Biochemist: The target is the FAD assembly factor SdhE from Palleronia: MSVDDTTLRRLKMRSMRRGMREMDLILSAWAETRLATLSPEEVATYEAFLNENDQDLYRWISGQEPAPPVYAGLVTDIAAVTKERAESAKSDII

The starting nanobody, numbered sequentially along its chain, is: EVQLVESGGGVVQPGGSLRLSCVASRIGSSIIYGAWYRQTPGNQRDWLATIDFLGETEYADSVKGRFTVSRDNAKNTVYLQMNSLRPEDTALYYCRDLFFRYWGQGTLVTVSS

Predicted structure:
Amino acid sequence: MSVDDTTLRRLKMRSMRRGMREMDLILSAWAETRLATLSPEEVATYEAFLNENDQDLYRWISGQEPAPPVYAGLVTDIAAVTKERAESAKSDII
Amino acid sequence: EVQLVESGGGVVQPGGSLRLSCVASRIGSSIIYGAWYRQTPGNQRDWLATIDFLGETEYADSVKGRFTVSRDNAKNTVYLQMNSLRPEDTALYYCRDLFFRYWGQGTLVTVSS
């Protein structure tokens, strides 16, 4: 039914340990709110996604090229969380 | 660390145009969620425009129709094209990445006769 705590911790660690700083920050922000909500099937998709090349991940998430269909929903959700974070930053003006 | 670098500010006459540029200082870095702000003395920084990594834009009512934000992903650069400039547009203009929360140092735009 739900994904166990050991699996969530492992995936959270992998989300934070990318070879590309932009990917560290994007995936950490997404995982903070979304990782624990994933079904087991969605976790398997995310695990496969994390095995892809970081530059490919970045190109897909940033819209520089289309994601493979298997990741389309995931990429859309990551982009939505990225947008939500950016919208909240507009209001924290000094 | 990564910083944003604005350029293109200067002195221009009313009705004139300027294009501001913003790049991330580290090679390989990207501006994920570009935004432009401006500030006059004694006031907070006012949001002007946003361009997300999908190319979607949003503008404050005060600049809509006169300012255009754009990006060139090949150059990792975000631009602000400012047309029909008015003396009221005189300000220090800042670039920001809304996702990473970075600020630039600012570039001064002066609109005067």

Structural biologist: Every structure and binding outcome here is a computed prediction, not a measurement.

Biochemist: Is F53Y+L54F+L98Y predicted to make this binder stickier?

Structural biologist: No, less sticky. In the starting design, CDR2's F53 rests against the target's I61, S62, A79 and T82, and L54 grazes S62 and G63. CDR3's L98 lies on the target's A86, A89 and K90. All three grow, so crowding is possible, but the mutant has no reliable pose to check.

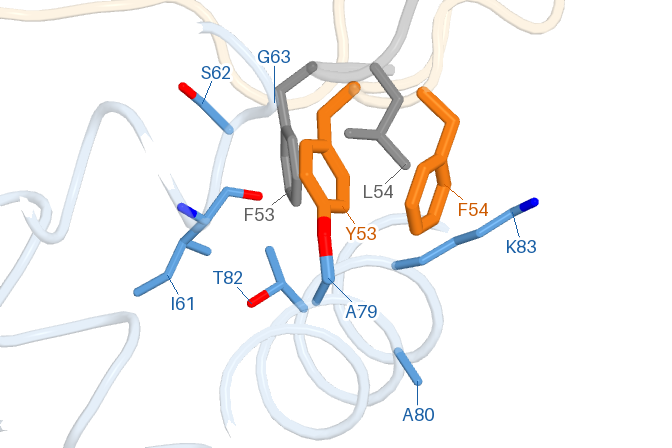
F53Y+L54F near the target's I61, S62, G63 and T82, with old side chains gray, new ones orange and target residues blue. In every panel, a dashed line is a polar contact in that particular model; a bond that most other predictions lack is treated as absent in the text.

Biochemist: What does F53Y+R101P do to predicted binding?

Structural biologist: It weakens it. CDR3's R101 hydrogen-bonds to the target's S88 and R85 backbone and forms a salt bridge with D92. Proline can do neither, but with F53 also changed and the pose uncertain, I can't assign blame.

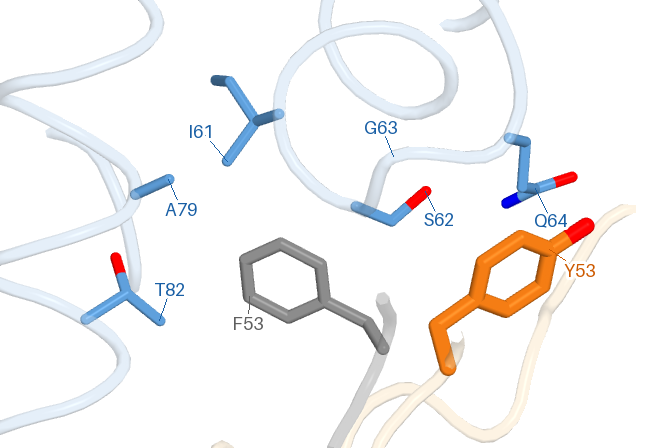
F53Y near the target's I61, S62, A79 and T82.

Biochemist: Should F53M+L98D+R101P raise, lower or preserve binding?

Structural biologist: It lowers predicted binding. The binder gives up a ring at 53 and the arginine at 101, and puts a charge where L98 covered two target alanines. Burying that charge could be costly, though no dependable pose emerges.

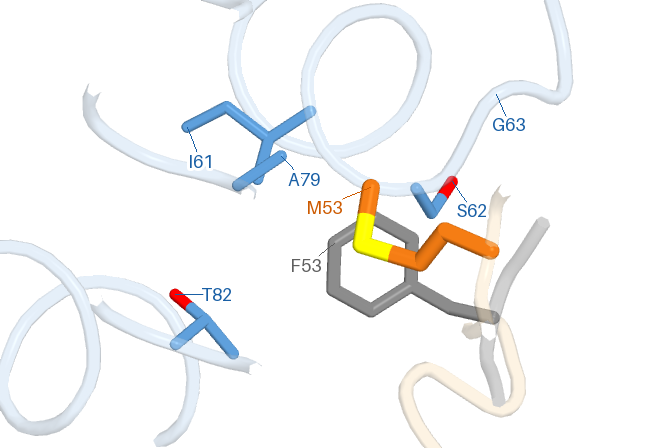
F53M near the target's I61, S62, A79 and T82.

Biochemist: If we swap in T57I+E58T+L98D, does the binder hold on any differently?

Structural biologist: Yes, it is predicted to lose hold. CDR2's T57 has no stable contact, but its neighbour E58 pairs with the target's K90 while sitting near the like-charged E87. Threonine removes both attraction and repulsion, and L98's nonpolar packing is at risk again. The new arrangement is unresolved.

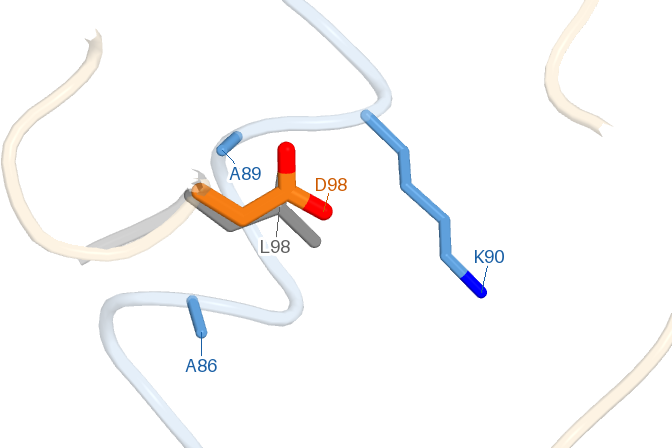
L98D near the target's A86, A89 and K90.

Biochemist: Does L54T show enhanced predicted affinity over the current lead?

Structural biologist: No, comparable. The binder's L54 only brushes the target, and threonine makes no lasting contact. Elsewhere, packing gained by the binder's I32 and F100 may offset some lost by F53. The starting design stays.

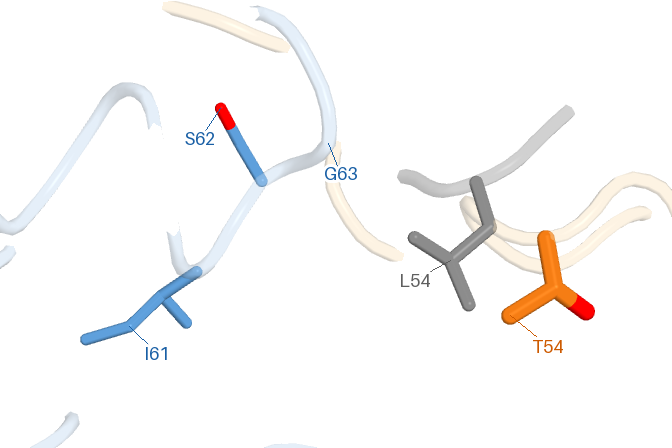
L54T near the target's I61, S62 and G63.

Biochemist: I need a binder at least as good as the current lead. Does L98F+R101L clear that bar?

Structural biologist: No, it falls short in the prediction. Phenylalanine asks for more room against the target's A86 and A89, while leucine cannot keep R101's salt bridge to D92. Without a trustworthy pose, either explanation is tentative.

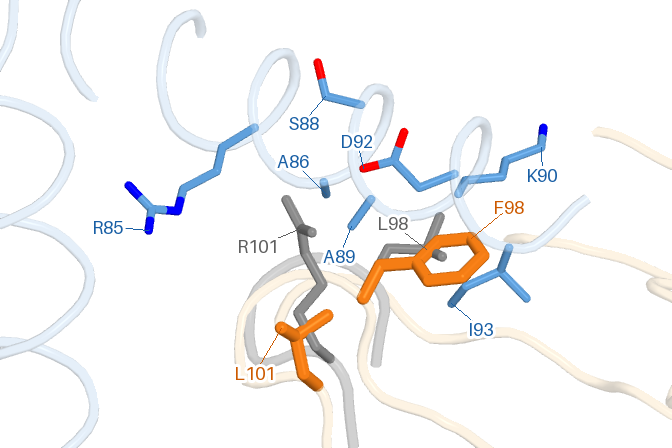
L98F+R101L near the target's R85, A86, A89, K90 and D92.

Biochemist: Would T50V+F53L+E58G make it stickier?

Structural biologist: No, the model has it less sticky. The binder's T50 hardly reaches the target's K90, but E58 forms a salt bridge there that glycine cannot, and leucine offers less surface than F53. These CDR2 substitutions leave the pose too uncertain to separate their effects.

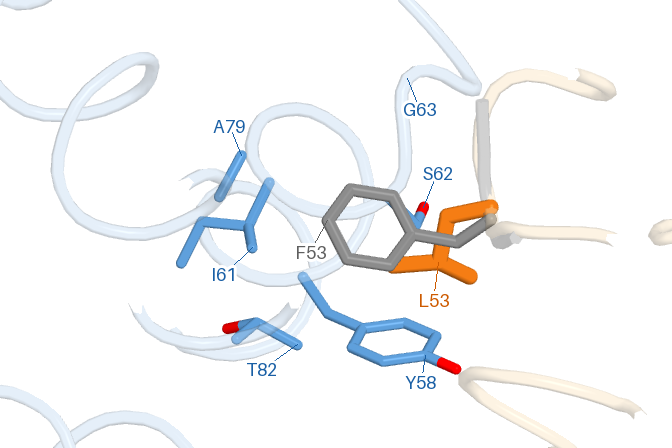
F53L, laid onto the earlier design's pose, near the target's I61, S62, A79 and T82.

Biochemist: What does I32M+D52E do to binding?

Structural biologist: It strengthens predicted binding. In CDR1, I32 touches the target's Y58, and the longer, flexible methionine reaches I26 as well. In CDR2, D52 has no steady partner, whereas glutamate, one carbon longer, forms a salt bridge with the target's K83. The binder's Y33 and Y37 gain hydrogen bonds, while F53 trades I61, A79 and T82 for Q64. Extra reach plausibly helps at either position, and the pair becomes the current lead.

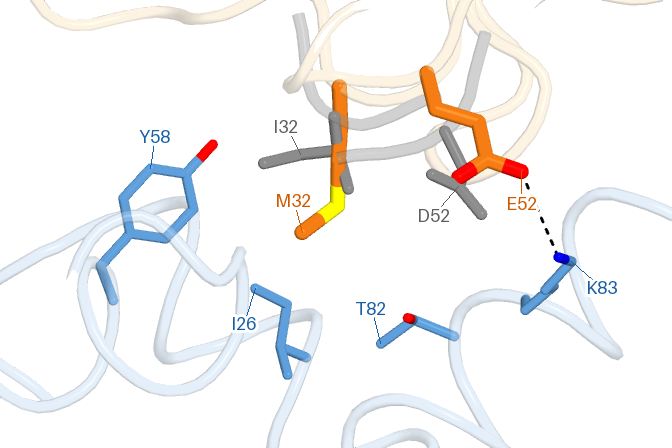
I32M+D52E with the target's I26, Y58, T82 and K83.

Biochemist: Does F53H raise, lower or preserve binding?

Structural biologist: It preserves it, as modelled. The binder's F53 now lies against the target's S62 and Q64, and histidine lies against S62 and G63. This fairly polar loop edge apparently accepts either ring. CDR1 gains polar contacts and CDR3's F99 loses a backbone hydrogen bond. We keep F53.

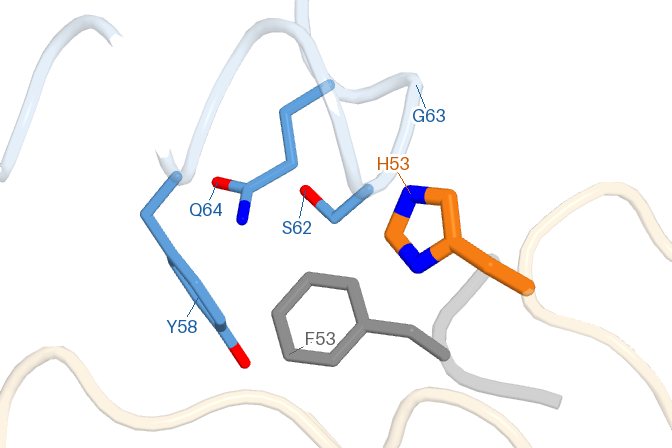
F53H near the target's S62, G63 and Q64.

Biochemist: With S30V swapped in, does the binder hold on differently?

Structural biologist: Yes, it is predicted to hold on far better. In the current lead, CDR1's S30 only skims the target's E22 and Y58. Valine packs against Y58 and hydrogen-bonds to it through the backbone. The binder's R26 and S29 also engage the target's E22, and M32 reaches T82. A branched, nonpolar side chain probably suits the tyrosine ring and helps seat the loop. This is the new current lead.

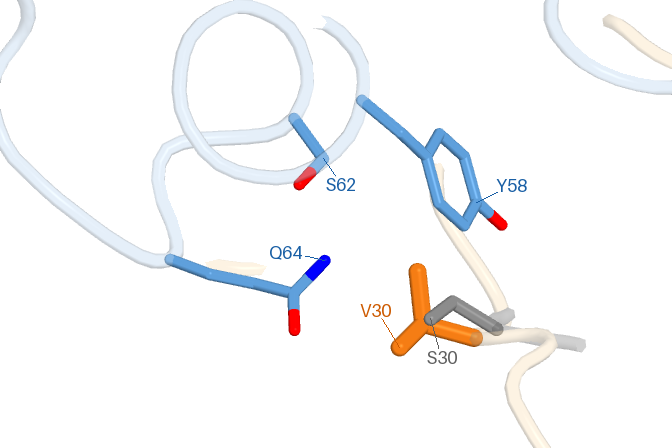
S30V by the target's Y58, S62 and Q64, with the old binder laid onto the new pose.

Biochemist: Does F99Q show enhanced affinity over the current lead?

Structural biologist: No, predicted affinity is diminished. CDR3's F99 nestles among the target's L25, I26, A29, T82 and R85, a largely nonpolar pocket between helices. Glutamine keeps only the T82 packing, adding a backbone hydrogen bond to R85, and the binder's M32 and Y33 lose contacts. A polar amide seems a poor replacement for that ring.

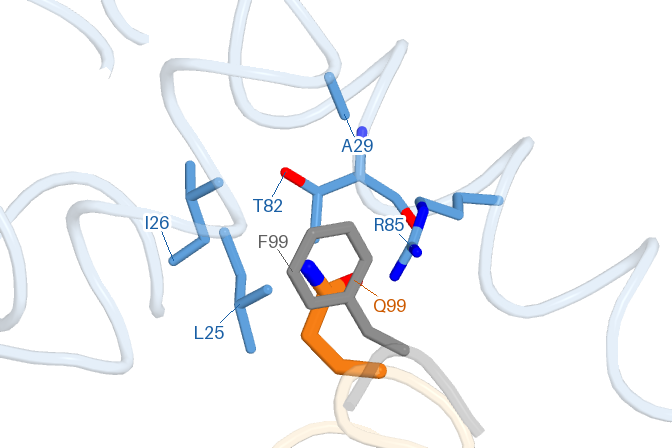
F99Q among the target's L25, I26, A29, T82 and R85.

Biochemist: Does F53W+R96P+F100Q at least match the current lead?

Structural biologist: No, it is predicted to fall far short. CDR3's R96 pairs with the target's D92 and hydrogen-bonds to the A89 backbone, while F100 covers E22, L25 and I26. Proline forfeits those bonds, glutamine is much less hydrophobic, and tryptophan adds bulk by the target's G63 and Q64. No credible pose shows which matters most.

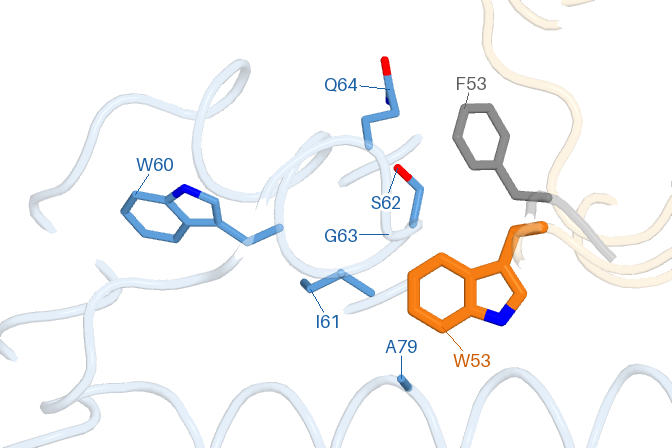
F53W, laid onto the earlier design's pose, near the target's S62, G63 and Q64.

Biochemist: Does S29Y+L54K+R101P make the binder stickier?

Structural biologist: Yes, stickier in the model. CDR1's S29 hydrogen-bonds to the target's E22, and tyrosine packs against it instead. The binder's K54 touches G63, as leucine did. P101 abandons arginine's contacts with the target's R85, A89 and D92 and settles on L25. The binder's Y102 gains a hydrogen bond to E22, and M32 packs on Y58. So R101P, present in two earlier losers, is acceptable in this setting, although no single substitution can take the credit. All three join the current lead.

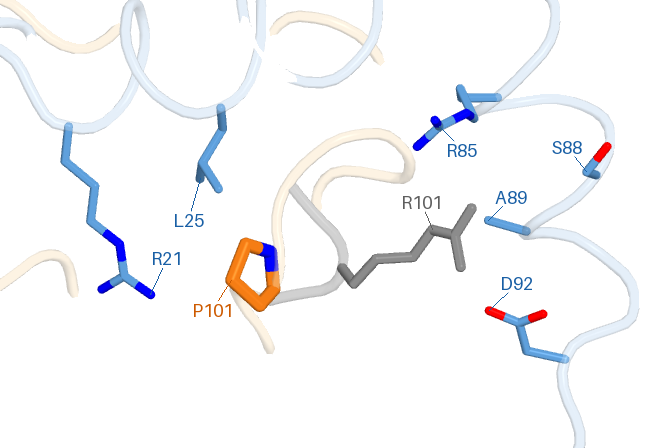
R101P near the target's L25, R85, A89 and D92.

Biochemist: What is the effect of Y29S+M32F+L98D?

Structural biologist: It greatly weakens predicted binding. Serine at binder position 29 scarcely reaches the target's E22. F32 keeps the target's Y58 and S62 but exchanges T82 for I26. D98 retains only A86, losing A89 and K90, and the binder's Y37 and R96 lose hydrogen bonds to that same stretch. Aspartate may unsettle this helix contact, but it isn't tested alone.

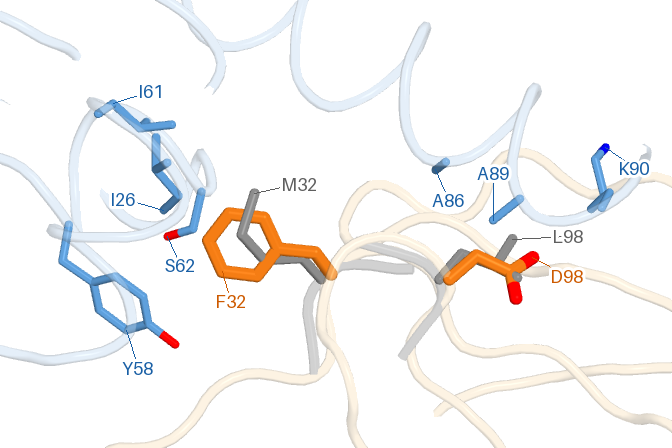
M32F+L98D near the target's I26, Y58, S62, A86, A89 and K90.

Biochemist: Is Y29Q+K54N+P101G expected to raise, lower or preserve binding?

Structural biologist: To lower it. The binder's Q29 hydrogen-bonds to the target's E22 in place of tyrosine's packing, N54 lets go of G63, and G101 leaves L25. Reduced packing could explain it, and glycine may also loosen CDR3.

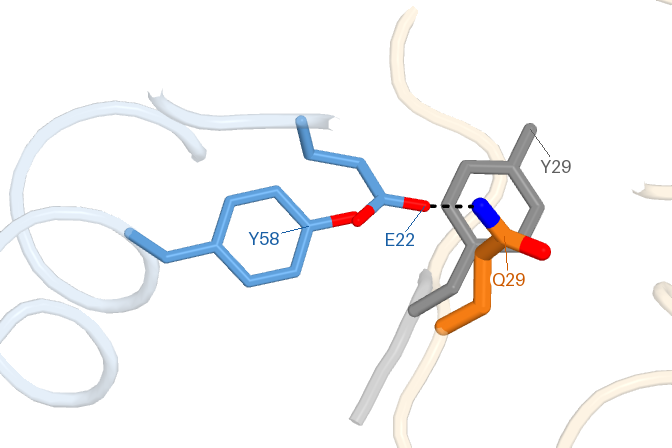
Y29Q near the target's E22 and Y58.

Biochemist: If we swap in Y29H+F99L, does the hold change?

Structural biologist: Yes, the predicted hold is far weaker. The binder's H29 still packs on the target's E22 and adds a hydrogen bond. L99 touches T82 and A86 and bonds through its backbone to R85, but misses L25, I26 and A29. The binder's M32 and Y33 also lose T82. I suspect the underfilled pocket, as with glutamine, though histidine may contribute.

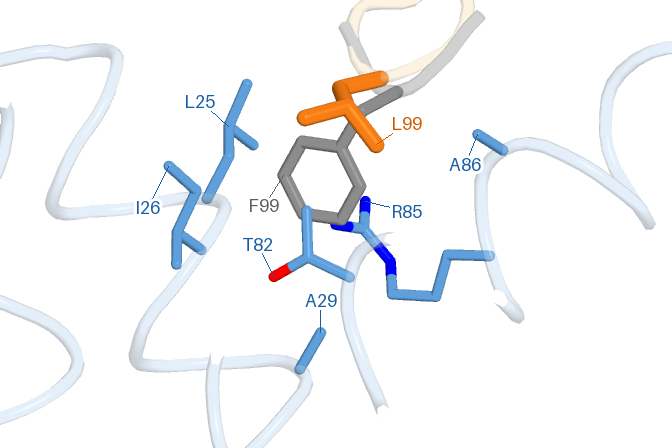
F99L among the target's L25, I26, A29, T82, R85 and A86.

Biochemist: Does F99W show enhanced affinity?

Structural biologist: No, the computed affinity is sharply diminished. Tryptophan keeps most of phenylalanine's partners but loses the target's L25, while the binder's M32 loses T82 and L98 loses A89. Those losses look modest for such a drop. I infer that the pocket selects for shape, with the larger ring displacing its neighbours.

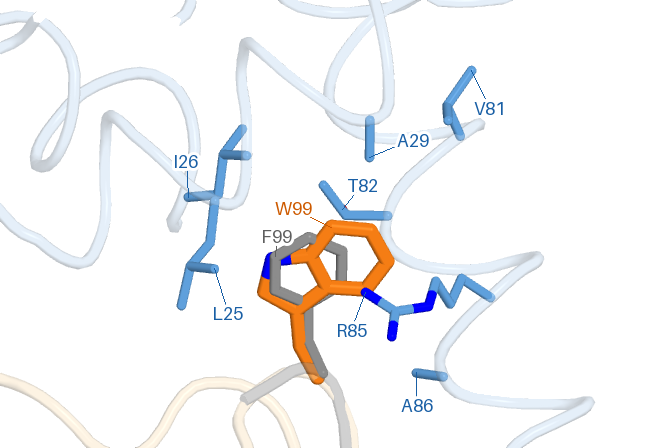
F99W among the target's L25, I26, A29, T82 and R85.

Biochemist: Does E56D+L98Y clear the bar set by the current lead?

Structural biologist: No, it falls far short in the model. CDR2's E56 forms a salt bridge with the target's K83, which the shorter aspartate fails to make. Y98 keeps the target's A86 and K90 but loses A89, and the binder's Y33 loses its hydrogen bonds to T82 and K83. Both substitutions may disturb the fit along this helix.

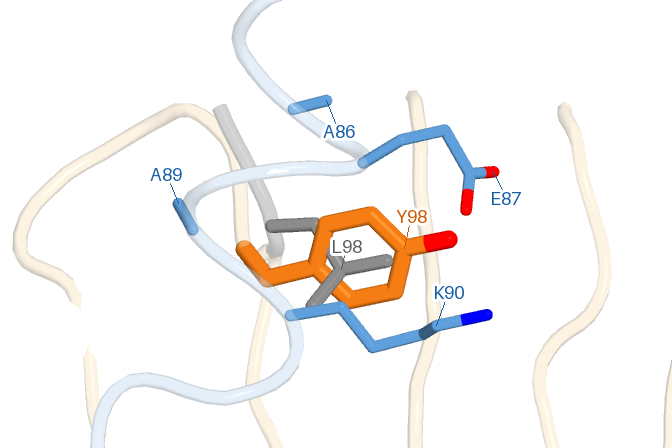
L98Y near the target's A86, E87, A89 and K90.

Biochemist: Which design is best overall?

Structural biologist: The one carrying S29Y+S30V+I32M+D52E+L54K+R101P, with a confidently modelled interface and far better predicted binding than the start: EVQLVESGGGVVQPGGSLRLSCVASRIGYVIMYGAWYRQTPGNQRDWLATIEFKGETEYADSVKGRFTVSRDNAKNTVYLQMNSLRPEDTALYYCRDLFFPYWGQGTLVTVSS

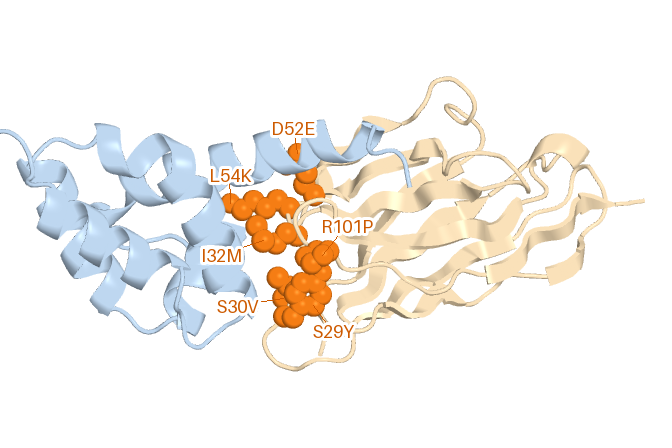
The final complex, with the target pale blue, the binder pale orange and side chains that differ from the start as orange spheres.

Biochemist: What does this target want from a binder?

Structural biologist: The predictions favor a close nonpolar fit flanked by salt bridges. The clearest preferences are phenylalanine at binder position 99, in the target's L25, I26, A29, T82 and R85 pocket, and valine at 30 against the target's Y58. The binder's Y29, M32, Y33, F100 and P101 extend that packing, and L98 lies along the target's A86, A89 and K90.

For charges, they favor glutamates at binder positions 52 and 56, long enough to reach the target's K83, and at 58 facing K90. The binder's arginines at 26 and 96 meet the target's E22 and D92. Positions 53 and 54 look more forgiving, accepting histidine and threonine respectively.

The models argue against polar, smaller or larger replacements for F99, and against charge or extra bulk at 98, shortening E56, or losing R96. Apart from F99Q and F99W, those warnings come from combined substitutions, so they are less certain.